# Mutating a nanobody against a carboxyltransferase subunit

The surface our nanobody covers is a patch of strands and loops, where leucine, isoleucine and valine side chains lie among acidic residues and a lysine. It belongs to the 1.3S subunit of methylmalonyl-CoA carboxyltransferase from Rothia.

Here is the target: MPQNSNSPQHPNEHTLHSNQDDLGPTIVCAPFAGYLTLLVGQGEHVDAGQKLAIVEALKVETLVTARTHGRVGRITHTDGSYVTGGQLLLTIVPE

And here is the starting nanobody: EVQLVESGGGLVQPGGSLTLSCAASGFTREILKMAWYRQAPGKKRELVAGVSSRGMTTYMDSVKGRFTISRDNAKNSVYLQMNSLRAEDTAVYYCAAAVERSPGRVLMYWGQGTLVTVSS

Folding the sequences together gives this model.
């Protein structure tokens, strides 16, 4: 059987490991709607479990923590602003 | 129980300066952030400046370059140096502290407020 595995139209080797899952930024989202209090700044090193933010909704304040270590990337909302549930707050970029 | 004691408000002319102080006591867990908010009559409370336990600071845009927040973690105190005061800075200023009460749960504590009046 002839081996024709070098075709440029055979893209599966670039996508076999889902590099976006392993190498891309970790997305940190608001757990629900509320007012945002940021505890970290852009470029700050964080460890897994580190407190990143607080979201406050009507007397309920919940910590948002890092699930991975890395460096805080883009922060998409200002401190003290209102956010909605599921909204991107910041990223953690692998080091 | 957590208590926040503010001081330093008063009447000042435009262009003047004031320093607000706030001391926290009665907490049993880490104070994650201390901040100053303000509220003028008929307006919503707004965050003026904040400082986290790690030293990260934030400022509302209209006060950048004029106000400086600082924190003394050993004394659990926060200070707001207000320079170049303007009439629009007139408000009741509130000290706030975000304190972890149990794992994953935070409560915000508030002082009684101190009035700053900027009037010519």
């Amino acid at each position: 059987m002839p081996q024709n595995s070098n075709s440029p139209q055979h893209p599966n080797e670039h996508t076999l490991h889902s590099n976006q899952d392993d190498l891309g930024p970790t997305i940190v989202c608001a757990p629900f709607a509320g007012y945002l209090t940021l505890l970290v700044g852009q470029g700050e090193h964080v460890d897994a479990g580190q407190k990143l933010a607080i979201v406050e909704a009507l007397k309920v304040e919940t910590l948002v923590t890092a699930r991975t270590h890395g460096r805080v990337g883009r922060i998409t909302h200002t401190d003290g602003s209102y956010v909605t549930g599921g909204q991107l707050l910041l990223t953690i970029v692998p080091e | 129980e957590v208590q926040l004691v503010e001081s330093g408000g008063g009447l000042v002319q435009p262009g003047g300066s004031l320093t607000l102080s706030c001391a926290a006591s009665g907490f049993t867990r880490e104070i994650l952030k201390m901040a100053w908010y303000r509220q003028a009559p008929g307006k919503k409370r707004e965050l003026v400046a904040g400082v986290s336990s790690r030293g990260m600071t934030t400022y509302m845009d209209s006060v950048k370059g004029r106000f400086t927040i600082s924190r003394d973690n050993a004394k659990n105190s926060v200070y707001l140096q207000m320079n170049s005061l303007r009439a629009e800075d007139t408000a009741v200023y509130y000290c706030a502290a975000a304190v972890e009460r149990s794992p994953g749960r935070v409560l915000m504590y508030w002082g009684q407020g101190t009035l700053v009046t900027v009037s010519s």

All structures and outcomes here are computed, not measured. I number residues sequentially along each chain, without an antibody numbering scheme.

At the start, the binder's CDR1 lies over target T37, L38, L39 and K51 and reaches D79. CDR2 spans the target from E44 to D79, while CDR3 meets target K51, I54, E61 and L63. Each candidate is built on the best design so far, which I call the current lead.

## E30→F and S52→T

Predicted engagement of the target intensifies with E30→F and S52→T. In CDR1, E30 only grazes target K51, and phenylalanine finds no lasting partner. In CDR2, threonine 52 rests on target L39, as serine does.

Elsewhere, binder E100 gains packing against target K51, binder R54 loses its hydrogen bond to the target's H45 backbone, and binder M56 leaves target L38 and L39. Threonine's extra methyl may suit the leucine, but we cannot separate the mutations. Both go forward.

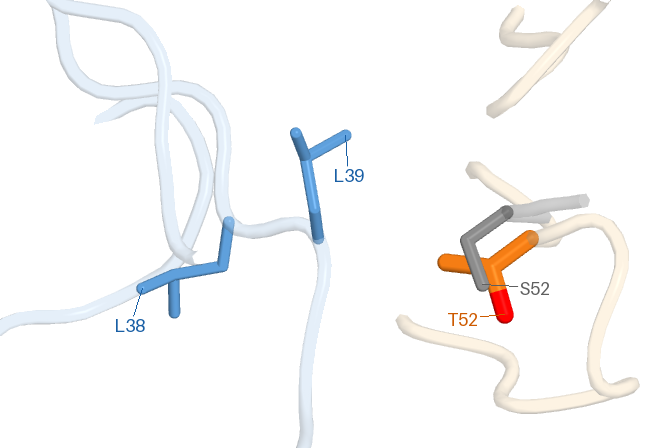
S52→T is shown with the old side chain in gray, the new one in orange, and target L38 and L39 in blue. Only one of the repeated predictions is pictured each time, with dashes for its possible hydrogen bonds; a bond that most other predictions lack is treated as absent in the text.

## T58→V and R105→L

With T58→V and R105→L installed, we expect a far inferior binder. In CDR2, T58 packs against target D79 and hydrogen-bonds to it, whereas R105 in CDR3 has no stable contact. The candidate cannot be placed reliably on the target. Valine keeps threonine's shape but lacks its hydroxyl, so I suspect the lost hydrogen bond.

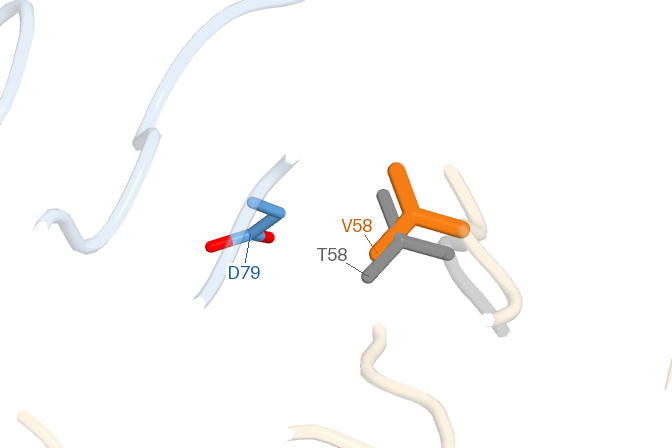
T58→V is shown beside target D79.

## M56→L

M56→L is predicted to be roughly affinity-preserving. This CDR2 residue lies against target V40 and G41 as either methionine or leucine, although binder T58 loses its packing on target D79. Either hydrophobic side chain seems able to cover this loop. The current lead keeps methionine.

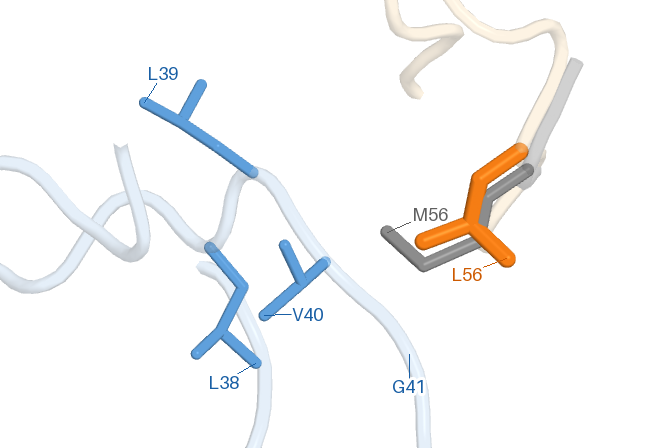
M56→L appears with target L38, L39, V40 and G41.

## K33→T and M56→S

With K33→T and M56→S, computed affinity falls steeply. In CDR1, K33 lies across target T37 and L39, hydrogen-bonds to the L38 backbone and forms a salt bridge with D79. Binder M56 covers target V40 and G41.

No trustworthy pose emerges. Threonine lacks lysine's reach and charge, and serine offers little hydrophobic surface, so either could contribute. We keep neither.

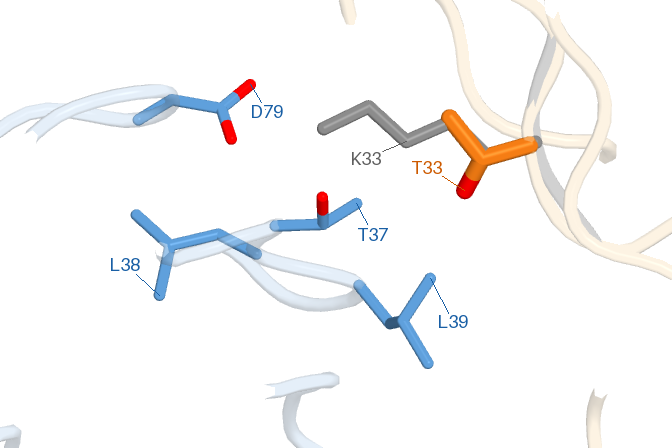
K33→T is laid onto the earlier design's pose, with target T37, L38, L39 and D79.

## R54→K and A98→L

Judged against the current lead, the candidate with R54→K and A98→L has a firmer predicted hold. In CDR2, lysine keeps arginine's salt bridge to target E44, though not its packing there. In CDR3, A98 only skims target L39 and I54, while leucine settles against I54.

Filling space beside a hydrophobic residue is a plausible explanation, but neither mutation is tested alone. This becomes the current lead.

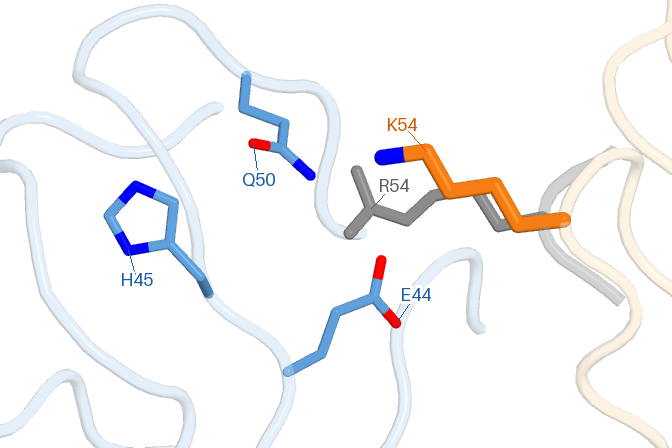
R54→K is shown with target E44, H45 and Q50.

## K33→T and M56→S alongside K54 and L98

My prediction is that K33→T and M56→S greatly weaken binding in this background. Binder K33 has the same partners as before, and M56 now covers target L39 as well as V40 and G41. The candidate again has no dependable placement, so the lead's latest mutations apparently cannot compensate. We set it aside.

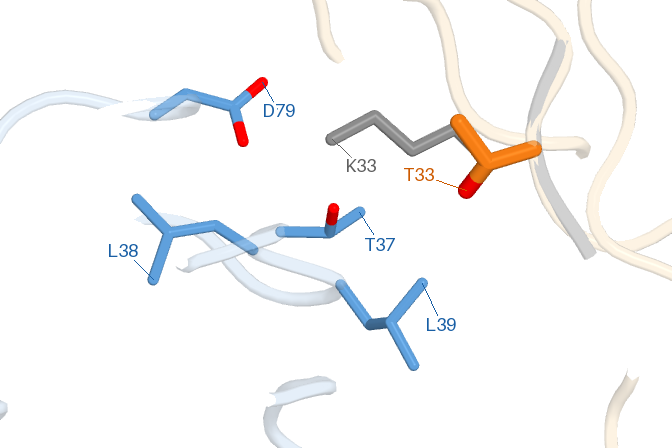
K33→T is superimposed on the earlier design's pose, near target T37, L38, L39 and D79.

## V106→N and M108→K

Modelled engagement wanes with V106→N and M108→K, both in CDR3. V106 sits against target I54 and E61, and asparagine retains only I54. M108 brushes target T37 and E61, while lysine forms a salt bridge with target E56.

Perhaps placing a polar amide against isoleucine costs more than the new charge pair returns. The current lead stands.

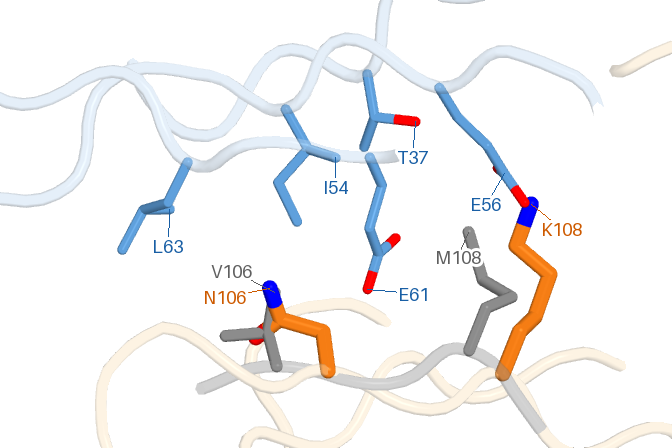
V106→N and M108→K appear with target T37, I54, E56, E61 and L63.

## T58→H

With T58→H installed, the nanobody is predicted to prove a much poorer binder. Histidine still packs against target D79, but threonine's hydrogen bond is gone. This mutation comes alone, so we can assign the loss to position 58. I infer that a small hydroxyl-bearing side chain fits the aspartate better than a ring does. Threonine stays.

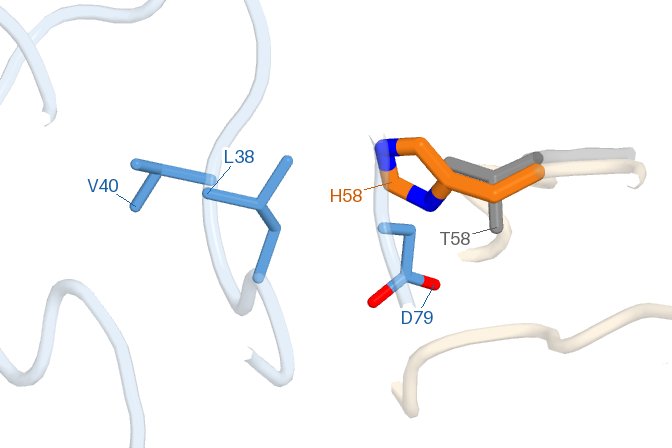
T58→H is shown with target L38, V40 and D79.

## L32→A and K33→R

The pair L32→A and K33→R is computed to be strongly affinity-lowering. In CDR1, L32 leans on target L39 and K51, next to binder K33 and its bridge to target D79. The candidate has no convincing pose. Alanine removes hydrophobic bulk, and arginine, although positive, may not fit where lysine does. Neither is retained.

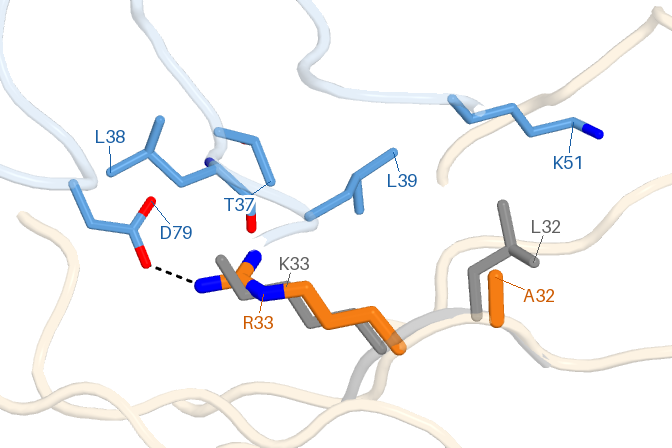
L32→A and K33→R appear with target T37, L38, L39, K51 and D79.

## L32→Y

With L32→Y, predicted affinity drops sharply. Leucine packs against target L39 and K51, while the tyrosine complex is too uncertain to read contacts from. A larger, rigid ring with a polar tip may be hard to accommodate here. We keep leucine.

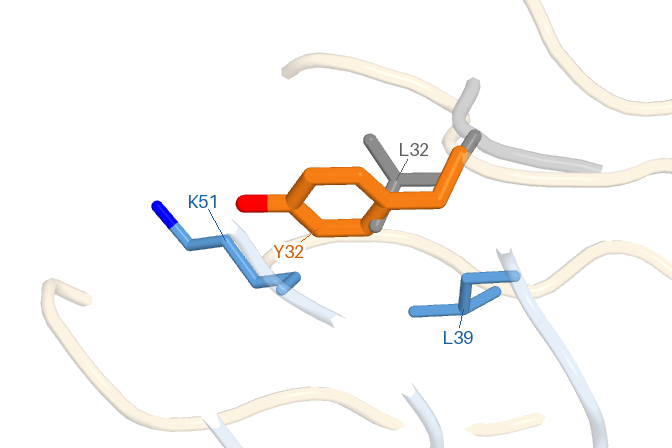
L32→Y is shown beside target L39 and K51.

## K54→L and T58→P

Against the current lead, the candidate with K54→L and T58→P has a far looser modelled hold. Its placement is unresolved, but leucine cannot form lysine's salt bridge to target E44, and proline cannot donate threonine's hydrogen bond to target D79. Proline may also distort the backbone. The lead is unchanged.

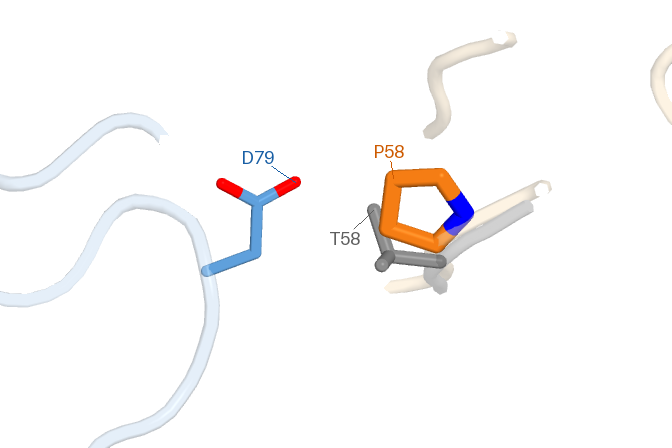
T58→P is laid onto the earlier design's pose, beside target D79.

## K33→Y and T52→K

I expect K33→Y and T52→K to weaken binding severely. In the current lead, both positions touch target L39, and K33 also bonds to the target's L38 backbone and D79. With no reliable pose, I can only suggest that tyrosine sacrifices the charge pair while lysine 52 crowds the shared leucine. We drop both.

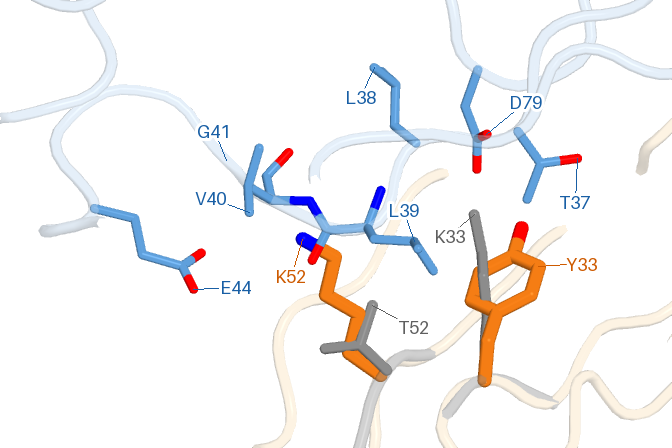
K33→Y and T52→K are overlaid on the earlier design's pose, with target T37, L38, L39, V40, G41, E44 and D79.

## L32→K

Predicted engagement wanes dramatically with L32→K. Leucine's packing against target L39 and K51 gives way to a complex with no clear arrangement. A positive charge probably suits neither the hydrophobic neighbor nor the positive one. As with tyrosine, the result points to a compact, nonpolar residue, and leucine remains.

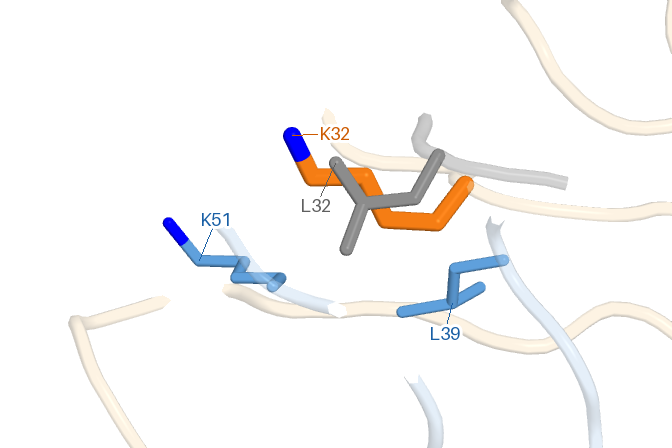
L32→K appears with target L39 and K51.

## T58→K and V106→L

With T58→K and V106→L installed, the prediction is a far weaker binder. The lead's T58 bonds to target D79, and its V106 touches target I54 and E61; the candidate's contacts cannot be established. Lysine might look attractive beside an aspartate, but it may be too long, and leucine may contribute a misfit of its own. Neither goes forward.

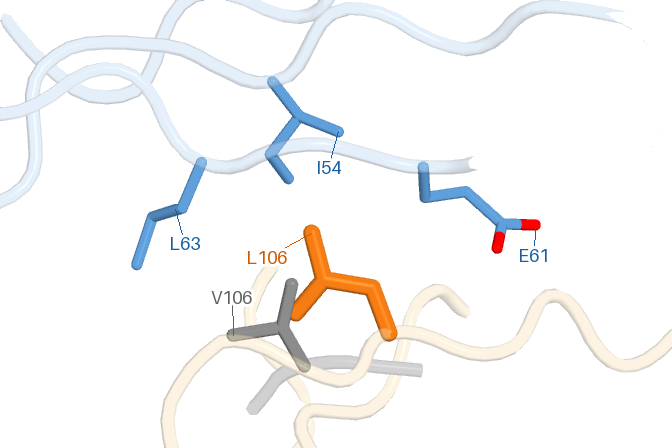
V106→L is shown with target I54, E61 and L63.

## K54→L and M108→V

The combination of K54→L and M108→V is modelled as heavily affinity-lowering. Binder K54 pairs with target E44, while M108 hardly reaches target T37 and E61. The candidate yields no credible pose. The missing salt bridge is my main suspect, although K54→L never appears alone. The current lead stays.

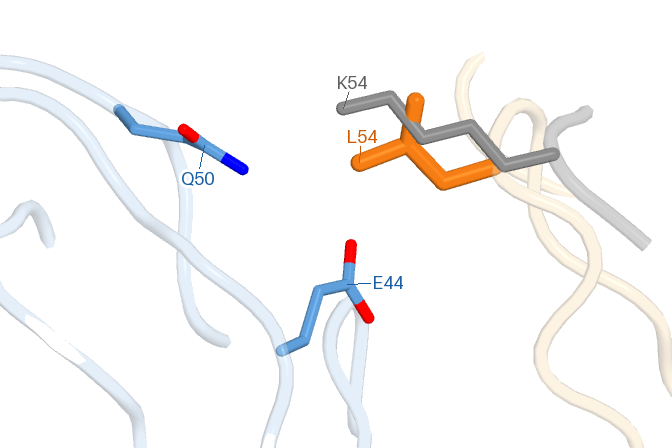
K54→L appears with target E44 and Q50.

## G104→K

With G104→K, computed affinity rises. This CDR3 position only grazes target L63, as either glycine or lysine, so its own contacts do not explain the gain. Next door, the backbone of binder P103 gains a hydrogen bond to target K51, while binder L32 loses its packing on that lysine.

Replacing a flexible glycine may favor a useful loop shape. This becomes the current lead.

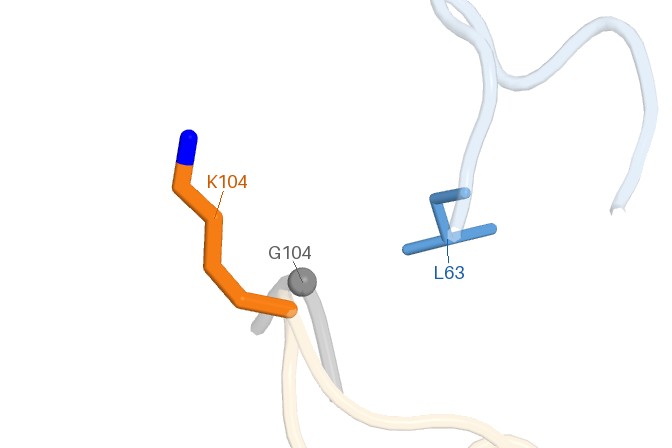
G104→K is shown beside target L63.

## K54→H and T58→Y

Compared with the current lead, the candidate with K54→H and T58→Y has a much looser predicted grip. At position 54, the salt bridge to target E44 becomes a hydrogen bond. Tyrosine 58 scarcely meets target D79, giving up threonine's bond and packing, and the binder's framework L47 comes off target G80. Poorer pairing with the acidic residues probably explains the loss, and we keep neither mutation.

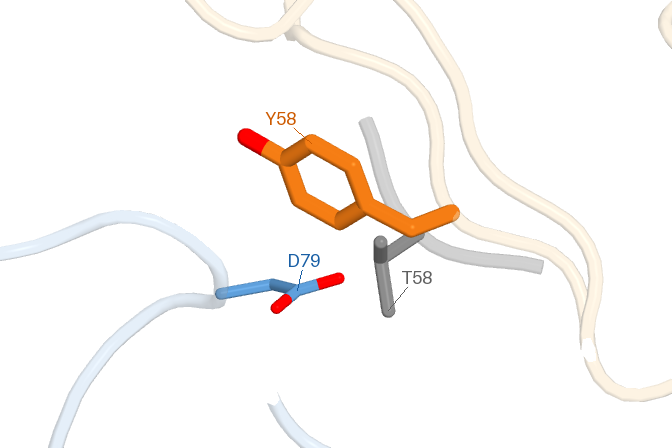
T58→Y is shown beside target D79.

## The design with E30→F, S52→T, R54→K, A98→L and G104→K

The best design of the series carries these five mutations. Its predicted binding is far better than the starting nanobody's, with moderate confidence in the modelled interface.

Here is its sequence: EVQLVESGGGLVQPGGSLTLSCAASGFTRFILKMAWYRQAPGKKRELVAGVTSKGMTTYMDSVKGRFTISRDNAKNSVYLQMNSLRAEDTAVYYCAALVERSPKRVLMYWGQGTLVTVSS

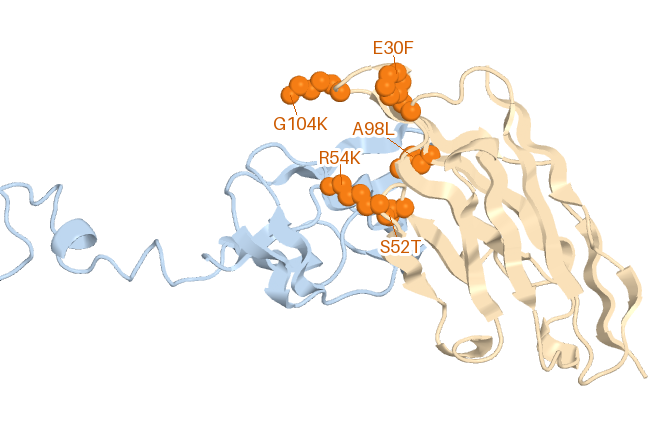
The whole final complex shows the target in pale blue, the binder in pale orange, and the side chains that differ from the start as orange spheres.

So what does this target want? The predictions favor hydrophobic cover for its hydrophobic residues. Binder L32, T52 and L98 gather around target L39, while binder L98 and V106 cover target I54. At binder position 56, methionine and leucine serve about equally against target V40 and G41.

Around that packing, they favor well-fitted polar partners. Target D79 takes a salt bridge from binder K33 and a hydrogen bond from the small T58, with framework L47 alongside. Target E44 pairs with a positive side chain at binder position 54. Target K51 meets binder E100 and the P103 backbone, with lysine preferred over glycine at the adjacent position 104.

The clearest things to avoid in the binder, according to these predictions, are tyrosine or lysine at 32 and histidine at 58. Paired mutations also argue, less directly, against other replacements for T58, replacing K33, removing the charge at 54, or putting a polar residue at 106.